# A minibinder against a Bacteroidota polysaccharide deacetylase family protein

The starting design was a 76-residue minibinder set against a largely helical surface of a polysaccharide deacetylase family protein from Bacteroidota. The target sequence may represent just one domain of that protein.

Target sequence: MSTGISILLYHQIGEEPGKHTNLDCFCSVEEFRLQMEYLRDSKKQVVSLAGAIQRMASNREIKNELVVLTFDDGCERFYDLTFPILNQFGFLCTIYPVAGCLGKPASWGKIQNPDLKILSSKKIRELSDMGVEIGAHTMNHYKLTELRNEVAYQEIYESKDLLQEITGREVNSFSYPHGAYNPTIIKMVEEMEFTNAVSCIEGNAENCRSIFELPRKYITYFDGIEVFKDKIKNNGSKAISTF

Starting binder sequence: MFKFLKKFWKGWSVLRRQNPDFLRDGGSFDEFVAYLRENFLDDDDFDEDDPEQRELLARLKAMFEAGEFPSYSRDR

Co-folded model of the target and the binder:
């Protein structure tokens, strides 16, 4: 039984990390290319997030291991470094821009670091027109569990609304900033008609408790190609025959 | 509460697009609430006599006066 759906979690792709770069949220473009070459040369199939969810819901046997590529924050270098590589390989992906920071430096963690800029609305529209799925990642990247409900609601609602206006397309997927959520936050996401949400829980997506808590596999600066291959092997899931 | 908040933020989204100069022209929270009541809220969506709902509205007003409502941006 093939149960291997790996949703990969990337953040920033770049040539070299800067002095203030969070290495847990960085993957060199050189290593990223090696990872994409491995995906092309393996029997794994790169699919859209929606496609992976549909296959989970259909209970159809999955003959190949599936990989979904996701990118949090909406880092500007996605446009000129990451997307050309994905396009060269014909790979689908989902990005989750922080909608309150479009075209500006990130303002939640490294707000004094001009090297970490968020995609502009124009570039987001262009990427969407070229087949990149745009998901939401709140307006300001706060930990939603630390906010009053009305503030958390605004953060989620406004991000979806703005990104739909920019792209002219539905924004169906959400990513919880810092992986911080609780049952109340999930209810907000469901009520706003998102169809799924991704988390920072490590694991295979088919083992999720809910499609609003999809596990992902985190990719960092420290993950060489052999660690990458090991992360996407799905070797820990053969004891769980869940559908 | 989420039903009211959904209508509240939908109303703000519509207002800031139709009147992008609302904040620059000195538009007040009370003017926005009046707009909400006229165009988005049903009679049962908000009860001014409920202390919890009054406190929620006061917190939303504080957010507005602190500049925490998104404005219509030229970056569109």
């Amino acid at each position: 039984m093939s149960t291997g759906i790996s949703i990969l979690l990337y953040h920033q792709i770049g040539e070299e990390p800067g002095k203030h770069t969070n290495l847990d949220c960085f993957c060199s473009v050189e290593e990223f290319r090696l990872q994409m070459e491995y995906l092309r040369d393996s029997k794994k199939q790169v699919v859209s997030l929606a496609g992976a969810i549909q296959r989970m819901a259909s209970n159809r046997e999955i003959k190949n291991e599936l990989v979904v590529l996701t990118f949090d924050d909406g880092c500007e270098r996605f446009y000129d470094l990451t997307f050309p590589i994905l396009n060269q390989f014909g790979f689908l992906c989902t990005i989750y821009p922080v909608a309150g920071c479009l075209g500006k430096p990130a303002s939640w963690g490294k707000i004094q670091n001009p090297d970490l800029k968020i995609l502009s609305s124009k570039k987001i529209r262009e990427l969407s027109d070229m087949g990149v799925e745009i998901g939401a990642h709140t307006m300001n990247h706060y930990k939603l569990t630390e906010l009053r409900n009305e503030v958390a609601y605004q953060e989620i609602y406004e991000s979806k609304d703005l990104l739909q206006e920019i792209t002219g397309r539905e924004v169906n997927s959400f990513s919880y900033p810092h992986g911080a959520y609780n049952p109340t936050i999930i209810k907000m996401v469901e009520e706003m008609e998102f169809t799924n949400a991704v988390s920072c829980i490590e694991g295979n997506a088919e083992n999720c408790r809910s499609i609003f808590e999809l596990p992902r596999k985190y990719i960092t600066y420290f993950d060489g190609i052999e660690v990458f291959k090991d992360k996407i092997k799905n070797n820990g899931s053969k004891a769980i025959s869940t559908f | 509460m989420f039903k009211f908040l959904k209508k509240f933020w939908k109303g703000w989204s519509v207002l800031r697009r139709q009147n992008p100069d609302f904040l620059r022209d000195g538009g007040s929270f009370d003017e926005f609430v009046a707009y909400l009541r006229e165009n988005f809220l049903d009679d049962d969506d908000f009860d001014e006599d409920d202390p919890e709902q009054r406190e929620l509205l006061a917190r939303l007003k504080a957010m507005f006066e602190a500049g925490e409502f998104p404005s219509y941006s030229r970056d569109r």

Every structure and outcome described here was computed, so statements about binding are predictions with no affinity measurement behind them.

Binder helix 1 made the longest stretch of contact. Its F2 lay among target Y153, T184, K187, M188 and E191, its L5 touched target E150 and Y153, and its W9 rested against target Y153, Q154 and Y157. Binder K6 touched target Y153 and formed a salt bridge with E193. Farther along, binder S13, R16 and R17 converged on target D161, with R17 also reaching E165.

Helix 3 sat alongside, with binder L56, R59 and L60 around target E150 and binder M63 against target V151. In the following loop, binder E68 made a backbone hydrogen bond with target Q154, and binder P70 leaned on target E158.

Each step mutated the binder and was compared with the working design, the best one found up to then.

## The charged patches and the aromatic end of helix 1

S13P was predicted to impair binding severely. The serine had hydrogen-bonded to target D161, and with proline the binder could not be placed with confidence. Proline has neither a hydroxyl nor the backbone NH that a helix relies on, so a lost bond and a distorted helix 1 may both have contributed.

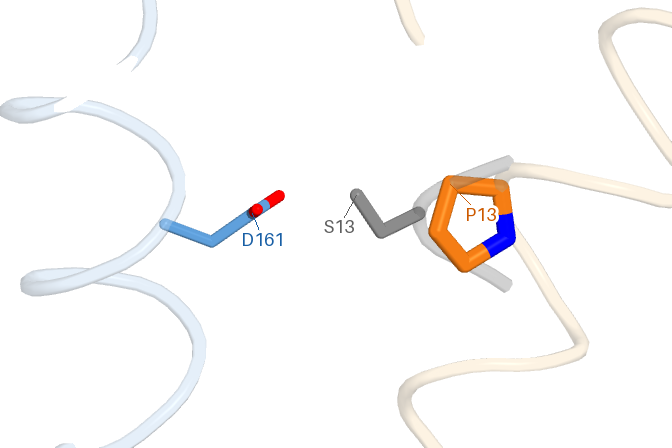
S13P near target D161, with the old side chain in gray, the new one in orange and target residues in blue. Throughout, dashed lines are the polar contacts of just the one model drawn; the text counts only contacts that most of the models share.

R59T gave a poorer predicted binder. This helix 3 arginine had lain against target R148 and E150, forming a salt bridge with the glutamate. The threonine variant had no reliable pose, which suggested that the long side chain and its salt bridge were worth more than relief from the nearby positive charge of R148.

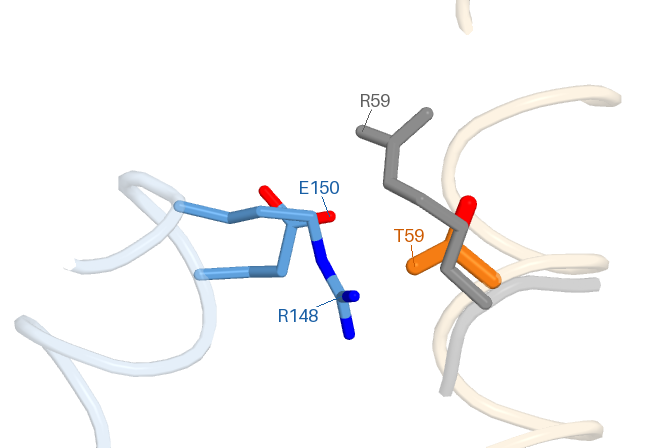
R59T with target R148 and E150.

R16I was computed to be unfavorable. The arginine had paired with target D161 from helix 1, and without it the binding mode became uncertain. Isoleucine suits a helix well enough, but it offers a carboxylate neither charge nor a hydrogen bond.

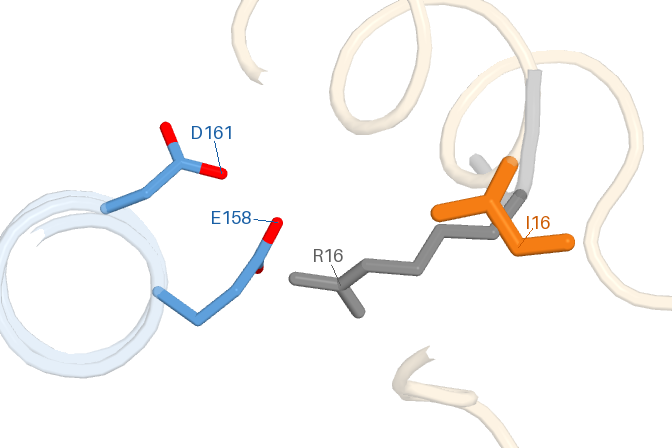
R16I beside target E158 and D161.

The calculation also disfavored F2Y. The phenylalanine had nestled among target Y153, T184, M188 and the long side chains of K187 and E191. Tyrosine adds only a hydroxyl, yet no convincing complex emerged, perhaps because the site had neither room nor a partner for that polar group.

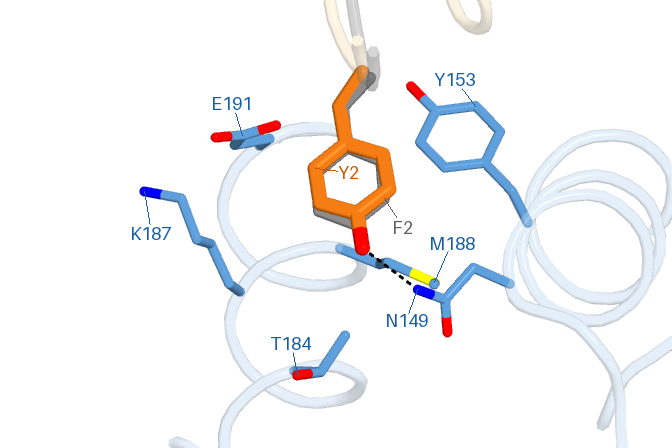
F2Y among target N149, Y153, T184, K187, M188 and E191.

R17P was predicted to diminish binding. The arginine had formed salt bridges with target D161 and E165 while lying along the latter, and the proline variant found no dependable placement. The mutation removed a positive charge facing an acidic patch and may also have strained helix 1.

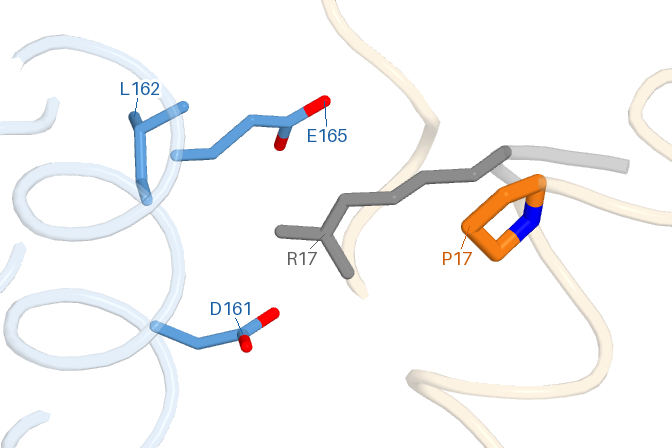
R17P with target D161, L162 and E165.

F2H made a much poorer predicted binder. The phenylalanine's fit against target Y153, M188 and their neighbors again gave way to an uncertain pose. Histidine is smaller and tyrosine larger than phenylalanine, but both are more polar, so I took this site to prefer a nonpolar ring. The starting sequence remained the working design.

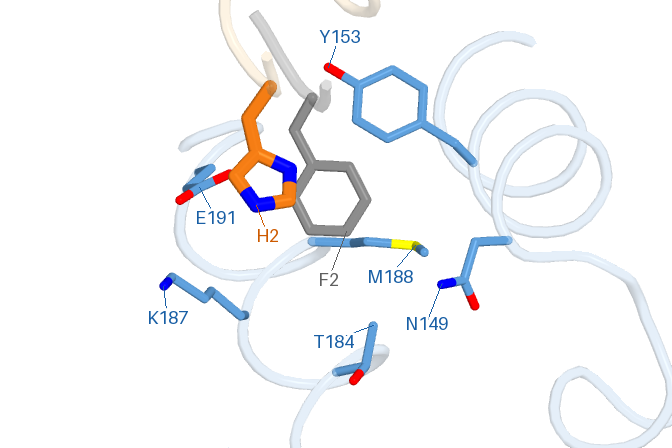
F2H surrounded by target N149, Y153, T184, K187, M188 and E191.

## Helix 3 and the loop beyond it

Q53D was predicted to improve binding and became part of the working design. Neither the glutamine nor the aspartate at this helix 3 position touched the target consistently. Elsewhere, binder F2 gained contact with target N149 and binder Y72 with target E165, while binder K6 drew away from target Y153. Aspartate can stabilize the beginning of a helix, so the effect may have been indirect, but the contacts did not establish a cause.

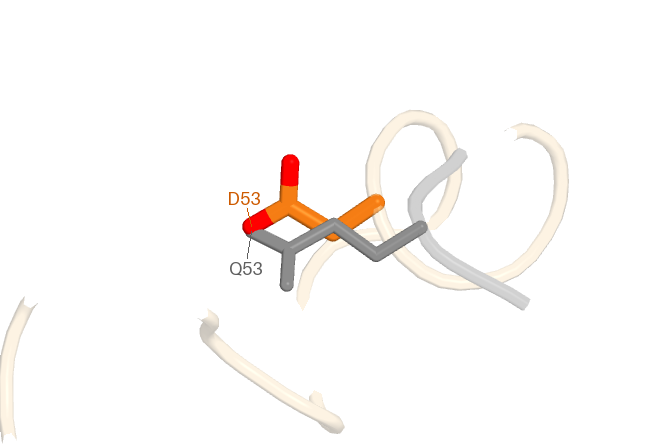
Q53D, with no target residue close enough to be drawn.

R59T, now made in the design carrying D53, was computed to be strongly unfavorable. The arginine had still been resting against target R148 and salt-bridging E150, and threonine once more left the pose unresolved. Seeing this in both backgrounds strengthened the case for a long, positively charged side chain here.

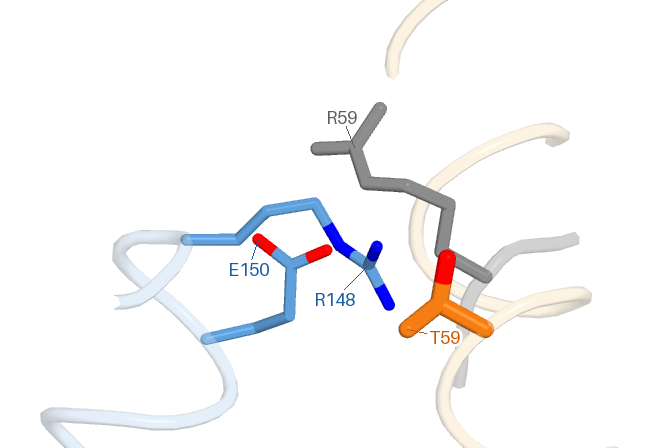
R59T in the D53 background, beside target R148 and E150.

With E68N, predicted binding was essentially unchanged, and the mutation was not kept. Asparagine preserved this loop position's backbone hydrogen bond with target Q154, and binder K10 picked up a backbone hydrogen bond with target Y157. A contact made through the main chain can survive a change of side chain, which probably explains the tolerance.

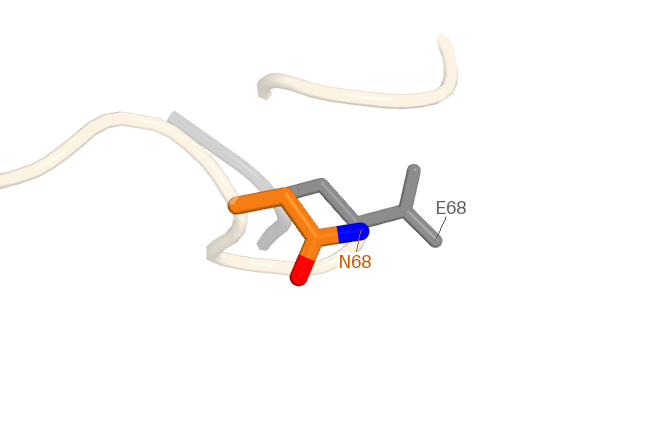
E68N, with no target residue near enough to appear.

## Along the face of helix 1

R16T was heavily disfavored by the calculation. Threonine could not replace the arginine's salt bridge with target D161, and the complex lost its well-defined arrangement. Since both nonpolar isoleucine and polar threonine fell short, the likely requirement was positive charge with enough reach.

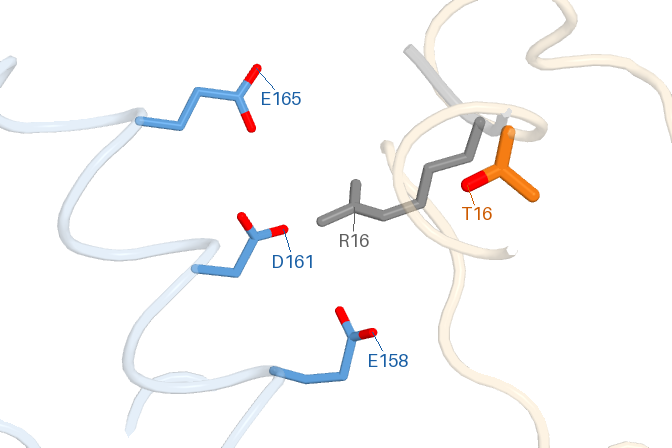
R16T facing target E158, D161 and E165.

L5A was predicted to diminish binding sharply. The leucine had covered part of target E150 and the ring of Y153, whereas the alanine variant could not be positioned reliably. Alanine favors helices, so lost nonpolar contact seemed a likelier explanation than damage to the helix itself.

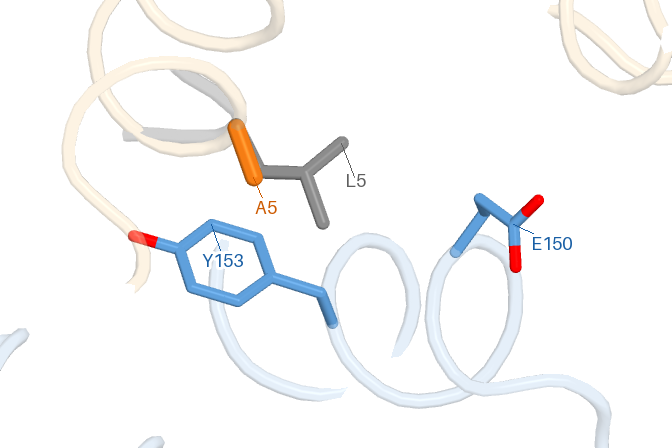
L5A next to target E150 and Y153.

R17M yielded a far poorer predicted binder. The arginine had held salt bridges with target D161 and E165, and methionine gave no trustworthy pose. Methionine keeps much of arginine's length and, unlike proline, is comfortable in a helix. That pointed to the charged tip as the feature missing from both variants.

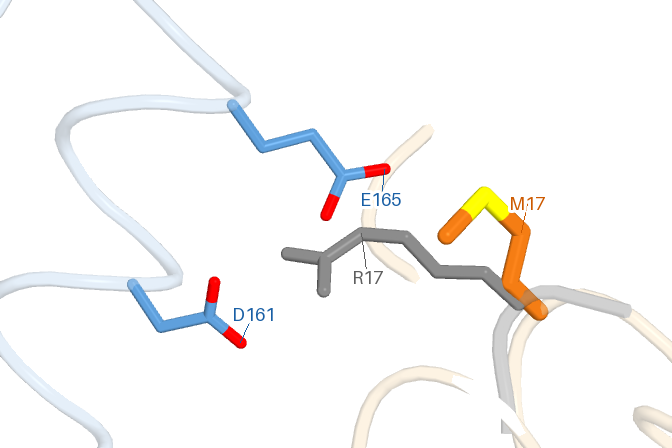
R17M with target D161 and E165.

## Helix 3 and the margins of the interface

M63R was predicted to boost binding and joined D53 in the working design. The methionine had touched target V151, and arginine kept that contact while adding a hydrogen bond to target Q154. Its hydrocarbon stem apparently stood in for methionine while its tip found a polar partner. The gain came even though binder F2 lost touch with target N149 and binder Y72 with target E165.

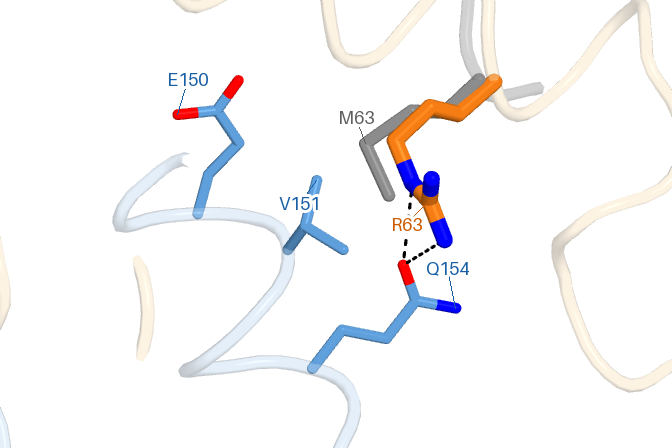
M63R near target E150, V151 and Q154.

The calculation disfavored L56F. Both leucine and phenylalanine lay against target E150 from helix 3, so the contacts did not explain the difference. The larger, rigid ring may simply have fitted less comfortably.

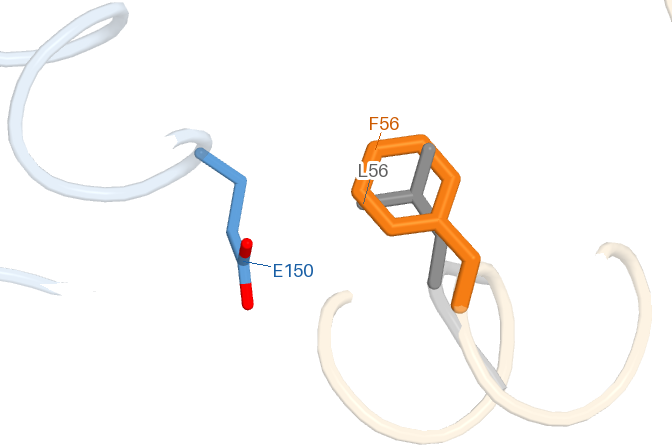
L56F against target E150.

L15F was computed to be about neutral and was not carried forward. This helix 1 position had no lasting contact with the target as either residue. Binder L60 slipped away from target E150 at no evident cost.

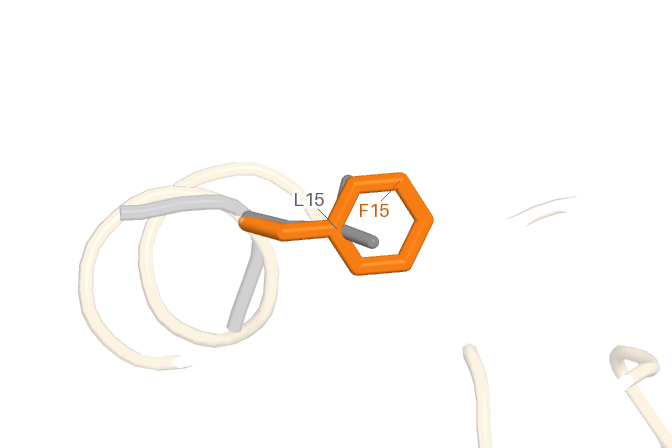
L15F, with no target residue within drawing range.

D75R likewise made no appreciable difference to predicted binding, and the working design stayed as it was. The aspartate, in the binder's terminal loop, had only grazed target S121, and arginine made no persistent contact. Reversing a charge so near the edge of the interface seemed to matter little.

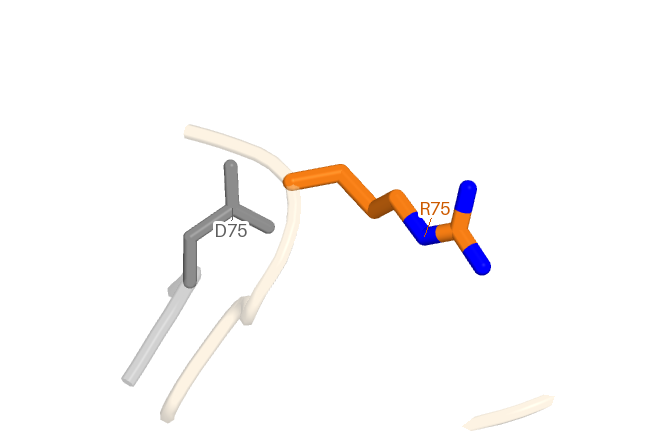
D75R, with the old binder laid onto the new pose and no target residue close enough to show.

L56K was predicted to impair binding. The leucine's contact with target E150 disappeared, and lysine formed no steady salt bridge in its place. Binder M1 and F2 gained backbone hydrogen bonds with target E191, although F2 stopped resting against that residue. Taken with the phenylalanine result, this suggested that position 56 suited a nonpolar side chain of moderate size, despite the acid beside it.

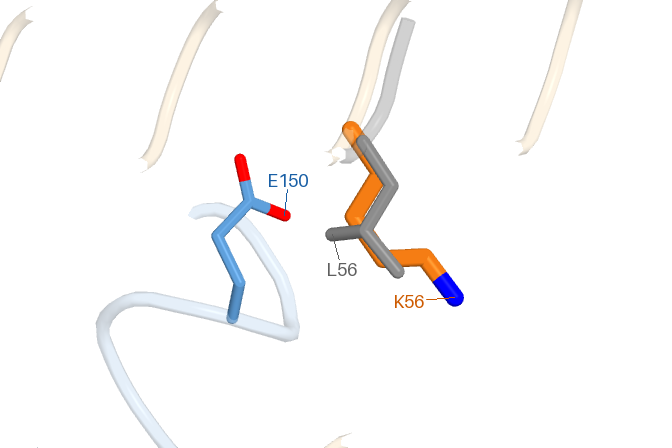
L56K beside target E150.

## The binder loop near target E158

P70S produced a better predicted binder and was taken into the working design. The proline had leaned on target E158, whereas serine made a backbone hydrogen bond with it. Replacing proline frees a backbone NH and loosens the chain, which may have let the loop settle closer. Binder Y72 came to lie against target E165 and I166, and binder R17 exchanged its salt bridge with E165 for a packing contact. Binder F2 lost its contact with target E191.

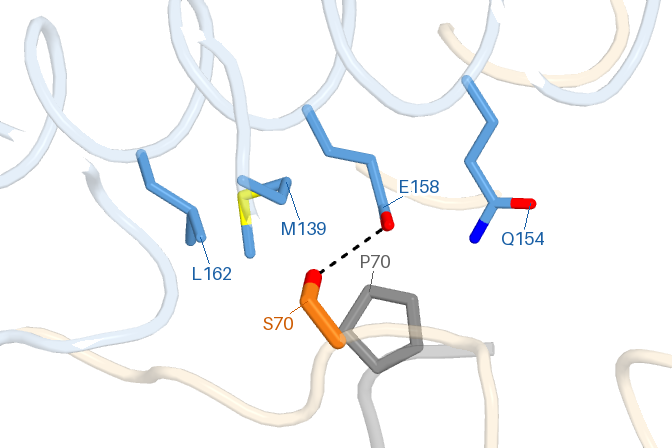
P70S with target M139, Q154, E158 and L162.

## The assembled interface

The best design overall carried Q53D+M63R+P70S. It was a far better predicted binder than the starting design, and its interface was modelled with confidence.

Final binder sequence: MFKFLKKFWKGWSVLRRQNPDFLRDGGSFDEFVAYLRENFLDDDDFDEDDPEDRELLARLKARFEAGEFSSYSRDR

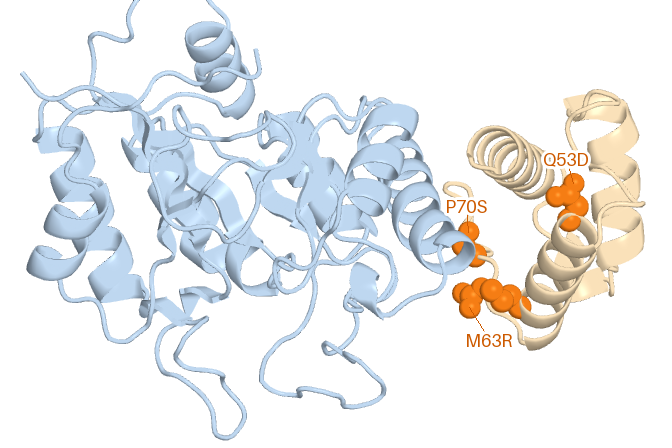
The whole final complex, with the target in pale blue, the binder in pale orange and the side chains that differ from the start as orange spheres.

Helix 1 kept its original sequence, with binder R16 now pairing with both D161 and E165 of the target. The loop made a broader contact than at the start: binder Y72 lay against target L162, E165 and I166, and binder R74 touched E165 and I166 and hydrogen-bonded with E165.

## What this target wants from a binder

The predictions favored nonpolar side chains around target Y153, specifically phenylalanine at binder position 2 and leucine at 5. Binder W9 also covered this surface, though it was never mutated. At the acidic patch of target D161 and E165, they favored arginines at binder positions 16 and 17, with serine at 13.

On helix 3, the calculations preferred leucine at 56 and arginine at 59 against target E150, and an arginine at 63 that could touch target V151 while bonding to Q154. Aspartate at 53 was favored without any steady contact of its own. In the loop, serine at 70 allowed a backbone hydrogen bond with target E158, while binder positions 68 and 75, like 15 in helix 1, tolerated the substitutions tried.

The predictions argued against prolines in the contact face of helix 1, more polar rings at position 2, a shortened side chain at 5, an aromatic ring or lysine at 56, and uncharged replacements for the arginines at 16, 17 and 59.